The target is a bacterial protein containing a DUF192 domain, and the sequence used here may be only one domain of it.

Target sequence: MVLEPEGAPPVEVRVEVADTPAARQRGLMFRRHMPRDAGMLFIFPRAEPRSFWMRNTFLALDILFIGADRRVVGVVEHASPLTDDSRAVEADSQYVLEVHAGFARTHSLSTGTPVRFTGLPEE

The binder is an antibody Fv, with these starting heavy-chain and light-chain sequences: VH: QVQLKESGPGLVAPSQSLSITCTVSGFSLTDYSVNWIRQPPGKGLEWLGMIYNPDNTSYNSALKSRLSITKDNSKSQVFLKMNSLQTDDTARYYCARPRPPWVRDRDFAYWGQGTLVTVSA VL: DIQMTQTTSSLSASLGDRVTISCRASHDVIKFLNWYQQKPDGTLKLLIYYASRLHSGVPSRFSGSGSGTDYSLTISNLEQEDVATYFCQQAFGPPVTFGGGTKLEIK

Predicted starting complex, target first:
Amino acid sequence: MVLEPEGAPPVEVRVEVADTPAARQRGLMFRRHMPRDAGMLFIFPRAEPRSFWMRNTFLALDILFIGADRRVVGVVEHASPLTDDSRAVEADSQYVLEVHAGFARTHSLSTGTPVRFTGLPEE
Amino acid sequence: QVQLKESGPGLVAPSQSLSITCTVSGFSLTDYSVNWIRQPPGKGLEWLGMIYNPDNTSYNSALKSRLSITKDNSKSQVFLKMNSLQTDDTARYYCARPRPPWVRDRDFAYWGQGTLVTVSA
Amino acid sequence: DIQMTQTTSSLSASLGDRVTISCRASHDVIKFLNWYQQKPDGTLKLLIYYASRLHSGVPSRFSGSGSGTDYSLTISNLEQEDVATYFCQQAFGPPVTFGGGTKLEIK
């Protein structure tokens, strides 16, 4: 997938897709390693308010909430490993991208950033 | 159609264990969490805990030492066990499922009818 | 834990009235707030999720509002079938917690 921040270079992320209930429930749990340019893309059937946790998640993550219009609607930075605290934004999301902590700041990714899905089936 | 139904013992003596079965239909236990909620007579609702795929659980911390939730996906059954019963554990026990298949959404759209458990000497 | 408070435990109203039931959270729940109806036979139904969204099949005379820590359920044009106890519930922080309930009776 590609994120296109205003005033900064486009960013490519190689994503693992979580598009079933079971895959979404597991997420990045128990992962000890992930390439710096990789992430997980959560795909939901429709845009809804969502919260995420870091239960059983060893990696420190940035969480990008993406609307049905394929624009970032909010970012939660530096979600700490192994915490159950809820991470949410006050906006509906249909997609959620999890990447390494610090990724969003490094690449100037913020609310309004357009997103393109490349190499994914139309669904 | 989505249905949940609790089956329990009715009457249990103090210090004994409670076992309740929630039988579900119309959805897979691999896709949705199942939650346990109880209501003592004339009182409010208390969340006890949940189970979600594969066998992850979360419990109300006040009751965690006495609770165990398990499931059998192939039988579409969820089991609540509570040890060391006291009379104040008398309640109607419900199982419930969230509206969407996202484990963190706790908008319980589907409820069983509940089963009354009386703890009495 | 996030504590949910419904200060009104019982409410009497007449058919056709508009009633409002209040709910306060000890912490900001950013609209992760649900409303349930419990009929006298113990049957529970979801009315409102995410503070203001009407669950499928719920009559439009039910509505929810609020943000932050303060939320309310409004029932317009009260009907006999609305005799029930109403619970708020936060769905934001673990664990799930409920308000104490507000019992609605018809005069």

The site is made largely of target loops, including the stretches from Glu48 to Asn56 and Asp84 to Asp92, together with a helical segment bearing Pro21 and Gln25. Residues are numbered sequentially along each chain, not by an antibody convention. Every structure and binding outcome described here is computed, and none is measured. Each variant is built on the running best, initially the starting design, and compared with it.

## Heavy-chain Asn56 to isoleucine

Isoleucine in place of heavy-chain Asn56, in CDR-H2, is predicted to weaken binding. The asparagine only grazes target Asn56, whereas the isoleucine lies against target Met29 and Phe30, and heavy-chain Tyr52 also reaches Met29. These nonpolar pairings look reasonable, so the contacts do not explain the loss. The starting design remains the running best.

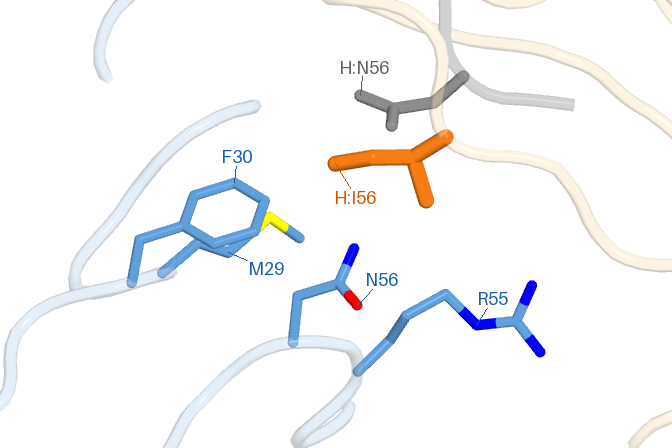
Isoleucine in place of heavy-chain Asn56 near target Met29, Phe30, Arg55 and Asn56, with the old side chain gray, the new one orange and target residues blue. Throughout, dashed lines are the polar contacts of just the one model drawn; a bond that most other predictions lack is treated as absent in the text.

## Heavy-chain Arg106 to asparagine

With asparagine in place of heavy-chain Arg106, in CDR-H3, the predicted effect is negative. The arginine just brushes target Trp53, and the shorter asparagine holds no lasting contact. Heavy-chain Tyr52 and Asn53 gain contacts with target Met29 and Gln25, respectively, but these do not compensate. The arginine's reach or charge may matter more than its faint contact suggests, and it is retained.

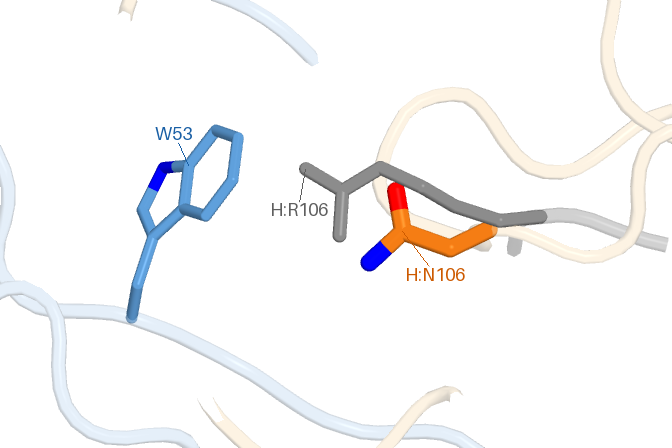
Asparagine in place of heavy-chain Arg106, with target Trp53.

## Heavy-chain Thr57 to isoleucine and light-chain Phe92 to tryptophan

A variant with isoleucine in place of heavy-chain Thr57 and tryptophan in place of light-chain Phe92 is predicted to bind better. In CDR-H2, the threonine's marginal contact with target Arg55 gives way to no stable contact. In CDR-L3, the tryptophan keeps the phenylalanine's backbone hydrogen bond and close contact with target Ser86, and its larger ring also covers Arg87 and Ala88.

The pose shifts as well. Heavy-chain Tyr52 meets target Gln25, and heavy-chain Asp55 engages target Phe30 and Asn56. Heavy-chain Met50 leaves target Trp53, while heavy-chain Trp102 loses its contact with target Arg24 and its hydrogen bond to the Ser51 backbone. Broader aromatic coverage is a plausible contributor, but neither mutation is tested alone, so the credit cannot be divided. Both enter the running best.

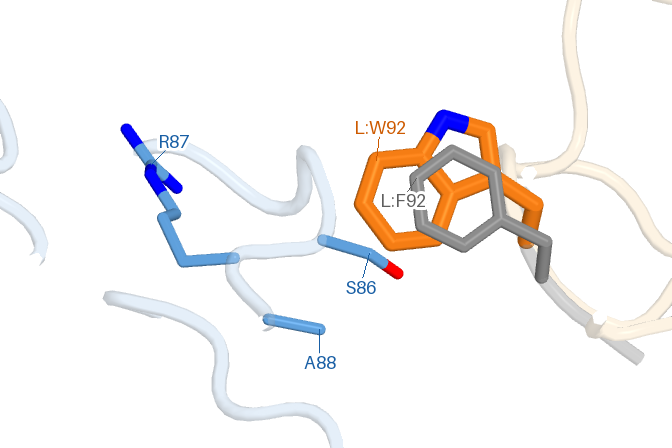
Tryptophan in place of light-chain Phe92, with target Ser86, Arg87 and Ala88.

## Heavy-chain Tyr52 to phenylalanine

Phenylalanine in place of heavy-chain Tyr52 is predicted to be harmless, though no better. Both CDR-H2 rings rest against target Gln25. The tyrosine hydrogen-bonds to target Arg55 in the starting design but no longer does so in the shifted pose, which may be why its hydroxyl is dispensable. The running best keeps tyrosine.

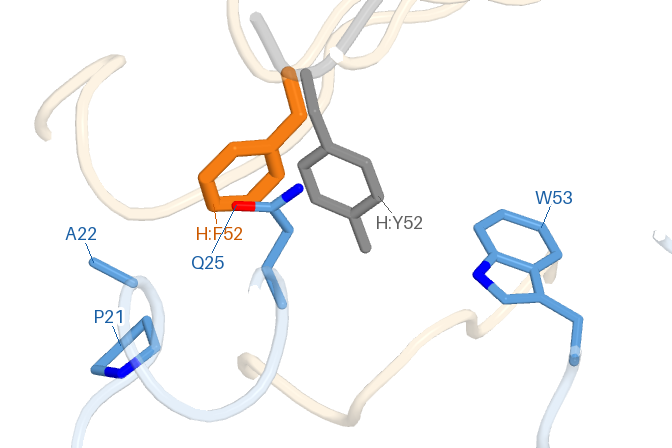
Phenylalanine in place of heavy-chain Tyr52, with target Pro21, Ala22, Gln25 and Trp53.

## Heavy-chain Asn56 to isoleucine in the shifted pose

On this background, isoleucine in place of heavy-chain Asn56 is predicted to strengthen binding. The asparagine's hydrogen bond to target Arg55 is exchanged for contacts with target Gln25, Met29 and Trp53. The backbone of heavy-chain Ile57 now bonds to Arg55, and heavy-chain Val103 and Arg104 gain hydrogen bonds to target Gln25 and Asp84, respectively. Val103 leaves target Phe44, and heavy-chain Arg106 loses both a hydrogen bond to target Ser86 and an unfavorable closeness to Arg55.

The same mutation is predicted to be harmful in the starting design, where it meets Met29 and Phe30. The shifted pose probably offers the branched side chain a better seat, showing how a mutation's value can depend on its background. This variant becomes the running best.

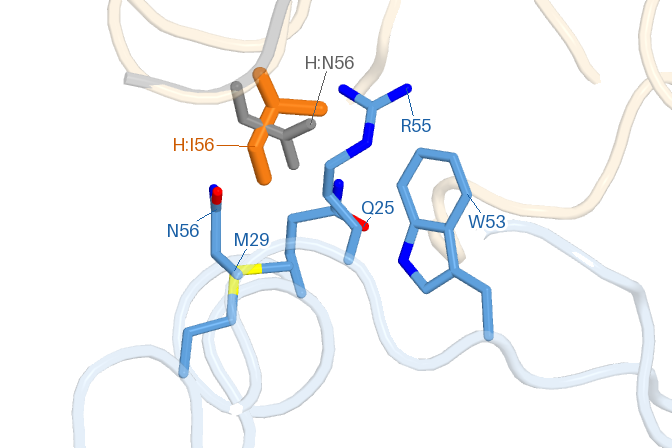
Isoleucine in place of heavy-chain Asn56, with target Gln25, Met29, Trp53, Arg55 and Asn56.

## Heavy-chain Asp55 to glutamate

Glutamate in place of heavy-chain Asp55 leaves predicted binding about the same. The longer CDR-H2 side chain loses the salt bridge with target Arg26 but keeps the contact with target Phe30 and the backbone hydrogen bond to target Asn56. Heavy-chain Arg106 regains its bond to target Ser86. The salt bridge may contribute little, or its loss may be offset. Aspartate stays.

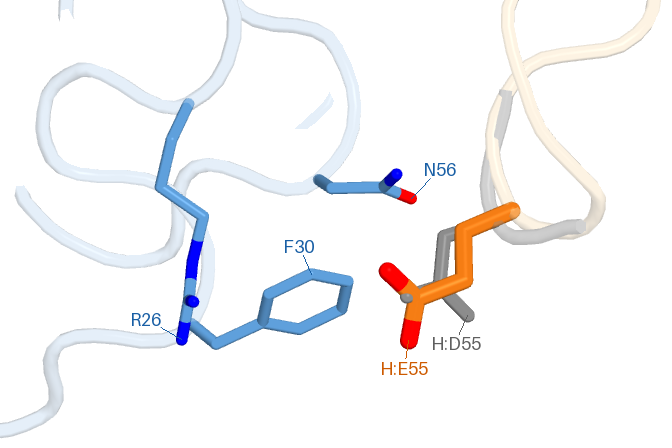
Glutamate in place of heavy-chain Asp55, with target Arg26, Phe30 and Asn56.

## Heavy-chain Pro100 to glycine

The predicted effect of glycine in place of heavy-chain Pro100 is positive. This CDR-H3 proline lies at the edge of contact with target Glu48, and the glycine makes no persistent contact, so the benefit is presumably indirect. Heavy-chain Asn53 and Arg106 gain hydrogen bonds to target Gln25 and Ser86, respectively, while those from heavy-chain Val103 to Gln25 and from heavy-chain Arg104 to target Asp84 disappear. Replacing a rigid residue with a flexible one may let the loop settle more comfortably. The glycine joins the running best.

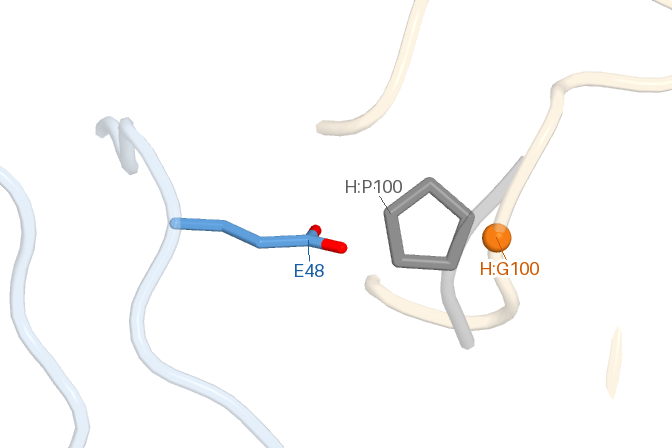
Glycine in place of heavy-chain Pro100, with target Glu48.

## Heavy-chain Ile56 to threonine

Threonine in place of heavy-chain Ile56 is predicted to be neutral. It gives up the isoleucine's contact with target Met29, stays against Trp53, and turns the contact with Gln25 into a hydrogen bond. Both residues branch at the beta carbon, so in this pose a compact shape beside Trp53 may matter more than being wholly nonpolar. Isoleucine is retained.

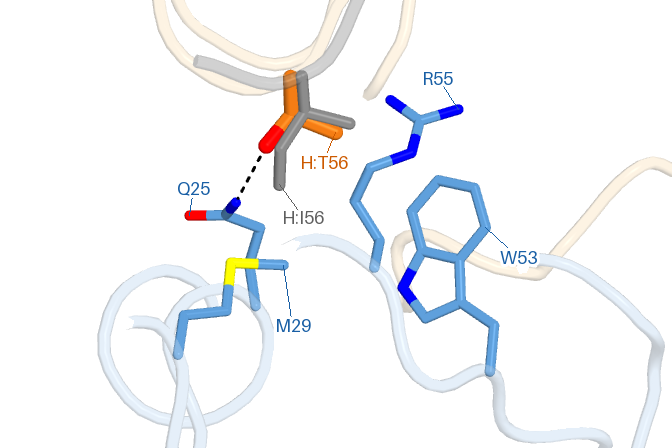
Threonine in place of heavy-chain Ile56, with target Gln25, Met29, Trp53 and Arg55.

## Heavy-chain Asp55 to valine

With valine in place of heavy-chain Asp55, the design is predicted to bind about equally well. Valine still touches target Phe30 but lacks the salt bridge to Arg26 and the backbone bond to target Asn56. Heavy-chain Val103 gains contact with target Trp53, and heavy-chain Arg106 releases target Ser86. Together with the glutamate variant, this suggests that the position needs no charge, since the Phe30 contact is what all three residues share. The running best is unchanged.

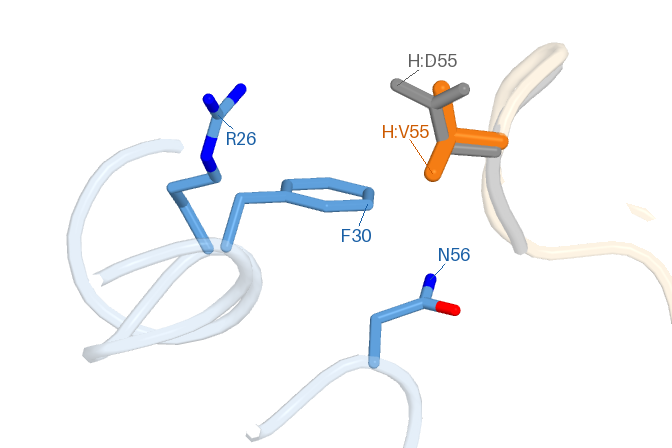
Valine in place of heavy-chain Asp55, with target Arg26, Phe30 and Asn56.

## Light-chain Phe32 to tyrosine

Tyrosine in place of light-chain Phe32, in CDR-L1, has little predicted effect. Either ring sits against target Pro49, Ser51 and Ala88. The tyrosine replaces the phenylalanine's close contact with target Arg50 with a hydrogen bond to its backbone, while light-chain Trp92 loses touch with target Arg87. The exchange appears roughly even, and phenylalanine is kept.

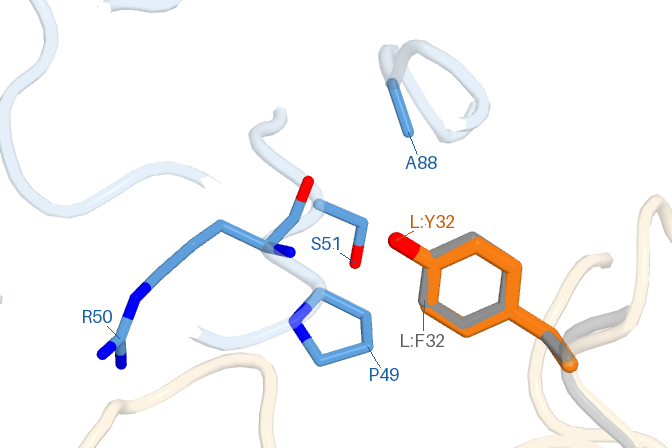
Tyrosine in place of light-chain Phe32, with target Pro49, Arg50, Ser51 and Ala88.

## Heavy-chain Arg99 to proline

Proline in place of heavy-chain Arg99 is predicted to weaken binding severely. The arginine forms a salt bridge from CDR-H3 to target Glu48, and the variant cannot be placed reliably on the target. Proline removes the positive charge and also constrains the backbone, so lost pairing, a distorted loop or both could be responsible. The mutation is discarded.

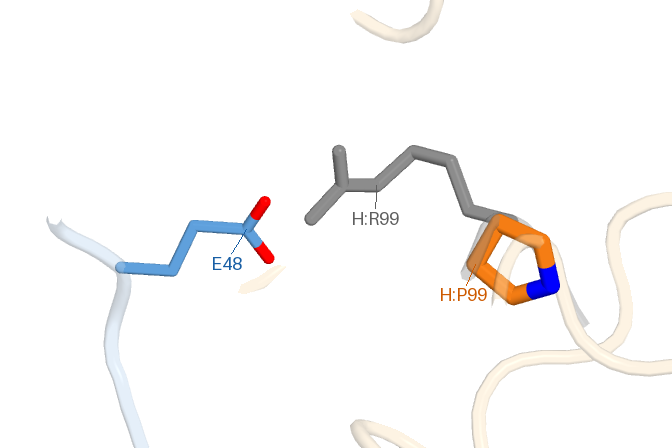
Proline in place of heavy-chain Arg99, with target Glu48.

## Heavy-chain Asp31 to tryptophan and Arg104 to serine

Combining tryptophan in place of heavy-chain Asp31 with serine in place of heavy-chain Arg104 is predicted to be very harmful. In the running best, the CDR-H1 aspartate touches target Pro21, while the CDR-H3 arginine lies along target Ser51 and Trp53 and hydrogen-bonds to Ser86. No trustworthy pose emerges for the variant. Tryptophan could crowd the helix, and serine is probably too short to span the arginine's partners, but the two effects cannot be separated. Neither mutation is carried forward.

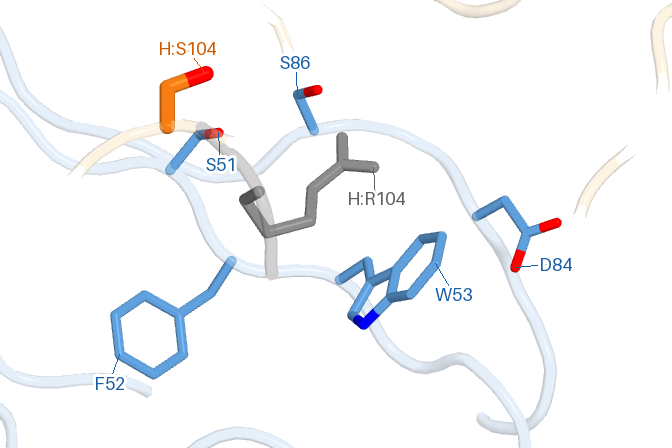
Serine in place of heavy-chain Arg104, with the variant laid onto the earlier design's pose beside target Ser51, Phe52, Trp53, Asp84 and Ser86.

## Light-chain Tyr50 to lysine

Lysine in place of light-chain Tyr50, in CDR-L2, neither strengthens nor weakens predicted binding appreciably. It preserves the tyrosine's contact with target Pro49 and adds a hydrogen bond to that residue's backbone and a salt bridge with target Glu48. Heavy-chain Trp102 and Val103 gain contacts with target Gln25, and light-chain Ile30 reaches target Ala88. However, heavy-chain Asp31 leaves target Pro21, heavy-chain Asn53 loses its bond to Gln25, and Trp102 leaves target Phe42. The gains and losses may cancel, and tyrosine remains.

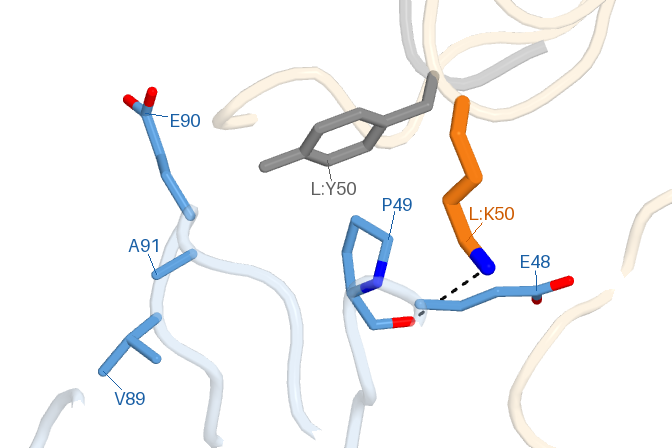
Lysine in place of light-chain Tyr50, with target Glu48, Pro49, Val89, Glu90 and Ala91.

## Heavy-chain Tyr52 to lysine

A variant with lysine in place of heavy-chain Tyr52 is predicted to bind far worse. The tyrosine leans on target Gln25, whereas the lysine variant yields no dependable model of the complex. Since phenylalanine is tolerated, the ring seems to be what matters, and a positive charge may also be unwelcome near this arginine-rich part of the target. Tyrosine is kept.

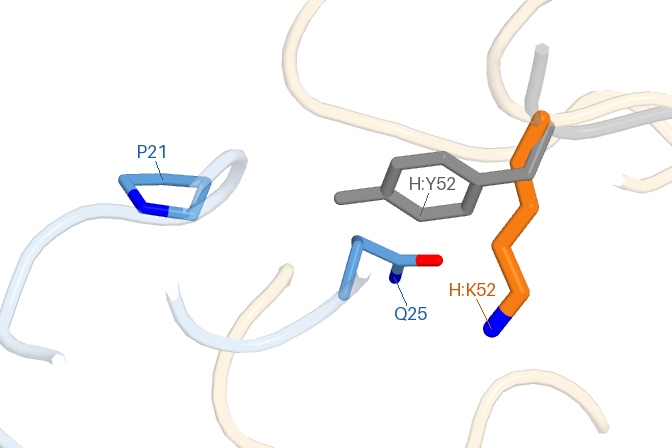
Lysine in place of heavy-chain Tyr52, with target Pro21 and Gln25.

## The resulting design

The best design overall carries heavy-chain Ile56, Ile57 and Gly100 and light-chain Trp92. It is predicted to bind far better than the starting design, and its interface is modelled with confidence.

Its sequences are: VH: QVQLKESGPGLVAPSQSLSITCTVSGFSLTDYSVNWIRQPPGKGLEWLGMIYNPDIISYNSALKSRLSITKDNSKSQVFLKMNSLQTDDTARYYCARPRGPWVRDRDFAYWGQGTLVTVSA VL: DIQMTQTTSSLSASLGDRVTISCRASHDVIKFLNWYQQKPDGTLKLLIYYASRLHSGVPSRFSGSGSGTDYSLTISNLEQEDVATYFCQQAWGPPVTFGGGTKLEIK

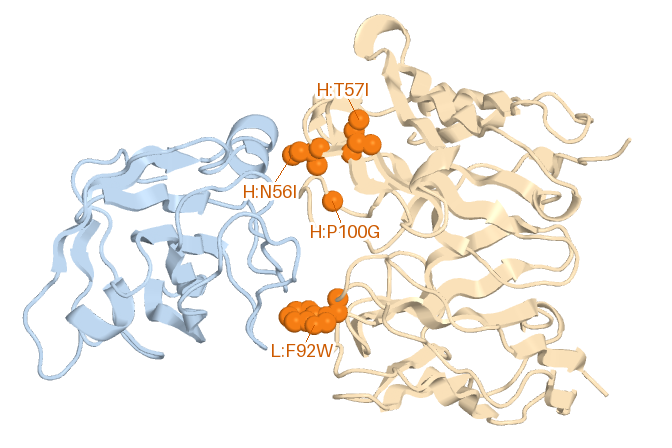
The whole final complex, with the target pale blue, the binder pale orange and the side chains that differ from the start as orange spheres.

## What the predictions favor

In the models, CDR-H3 carries much of the interface. Heavy-chain Trp102 sits among target Arg24, Phe42, Phe44 and Phe52, although no variant tests it. Around it, the predictions favor flexible glycine at heavy-chain position 100 and long, basic arginines at 99, facing target Glu48, and at 104 and 106, reaching target Ser86. The evidence for Arg104 comes only from a paired mutation.

In CDR-H2, they favor an aromatic ring at heavy-chain position 52 against target Gln25 and, in the shifted pose, isoleucine or threonine at 56 beside target Trp53. Position 55 accepts either acidic residue or valine next to target Phe30. Light-chain position 32 suits phenylalanine or tyrosine, and light-chain position 50 takes tyrosine or lysine against target Pro49. Light-chain Trp92, covering target Ser86 to Ala88, is favored together with heavy-chain Ile57.

The predictions argue against lysine at heavy-chain position 52, proline at 99, asparagine at 106, and tryptophan at 31 combined with serine at 104. They also caution against judging a mutation by a new hydrogen bond or salt bridge alone, since several such additions leave predicted binding about where it was.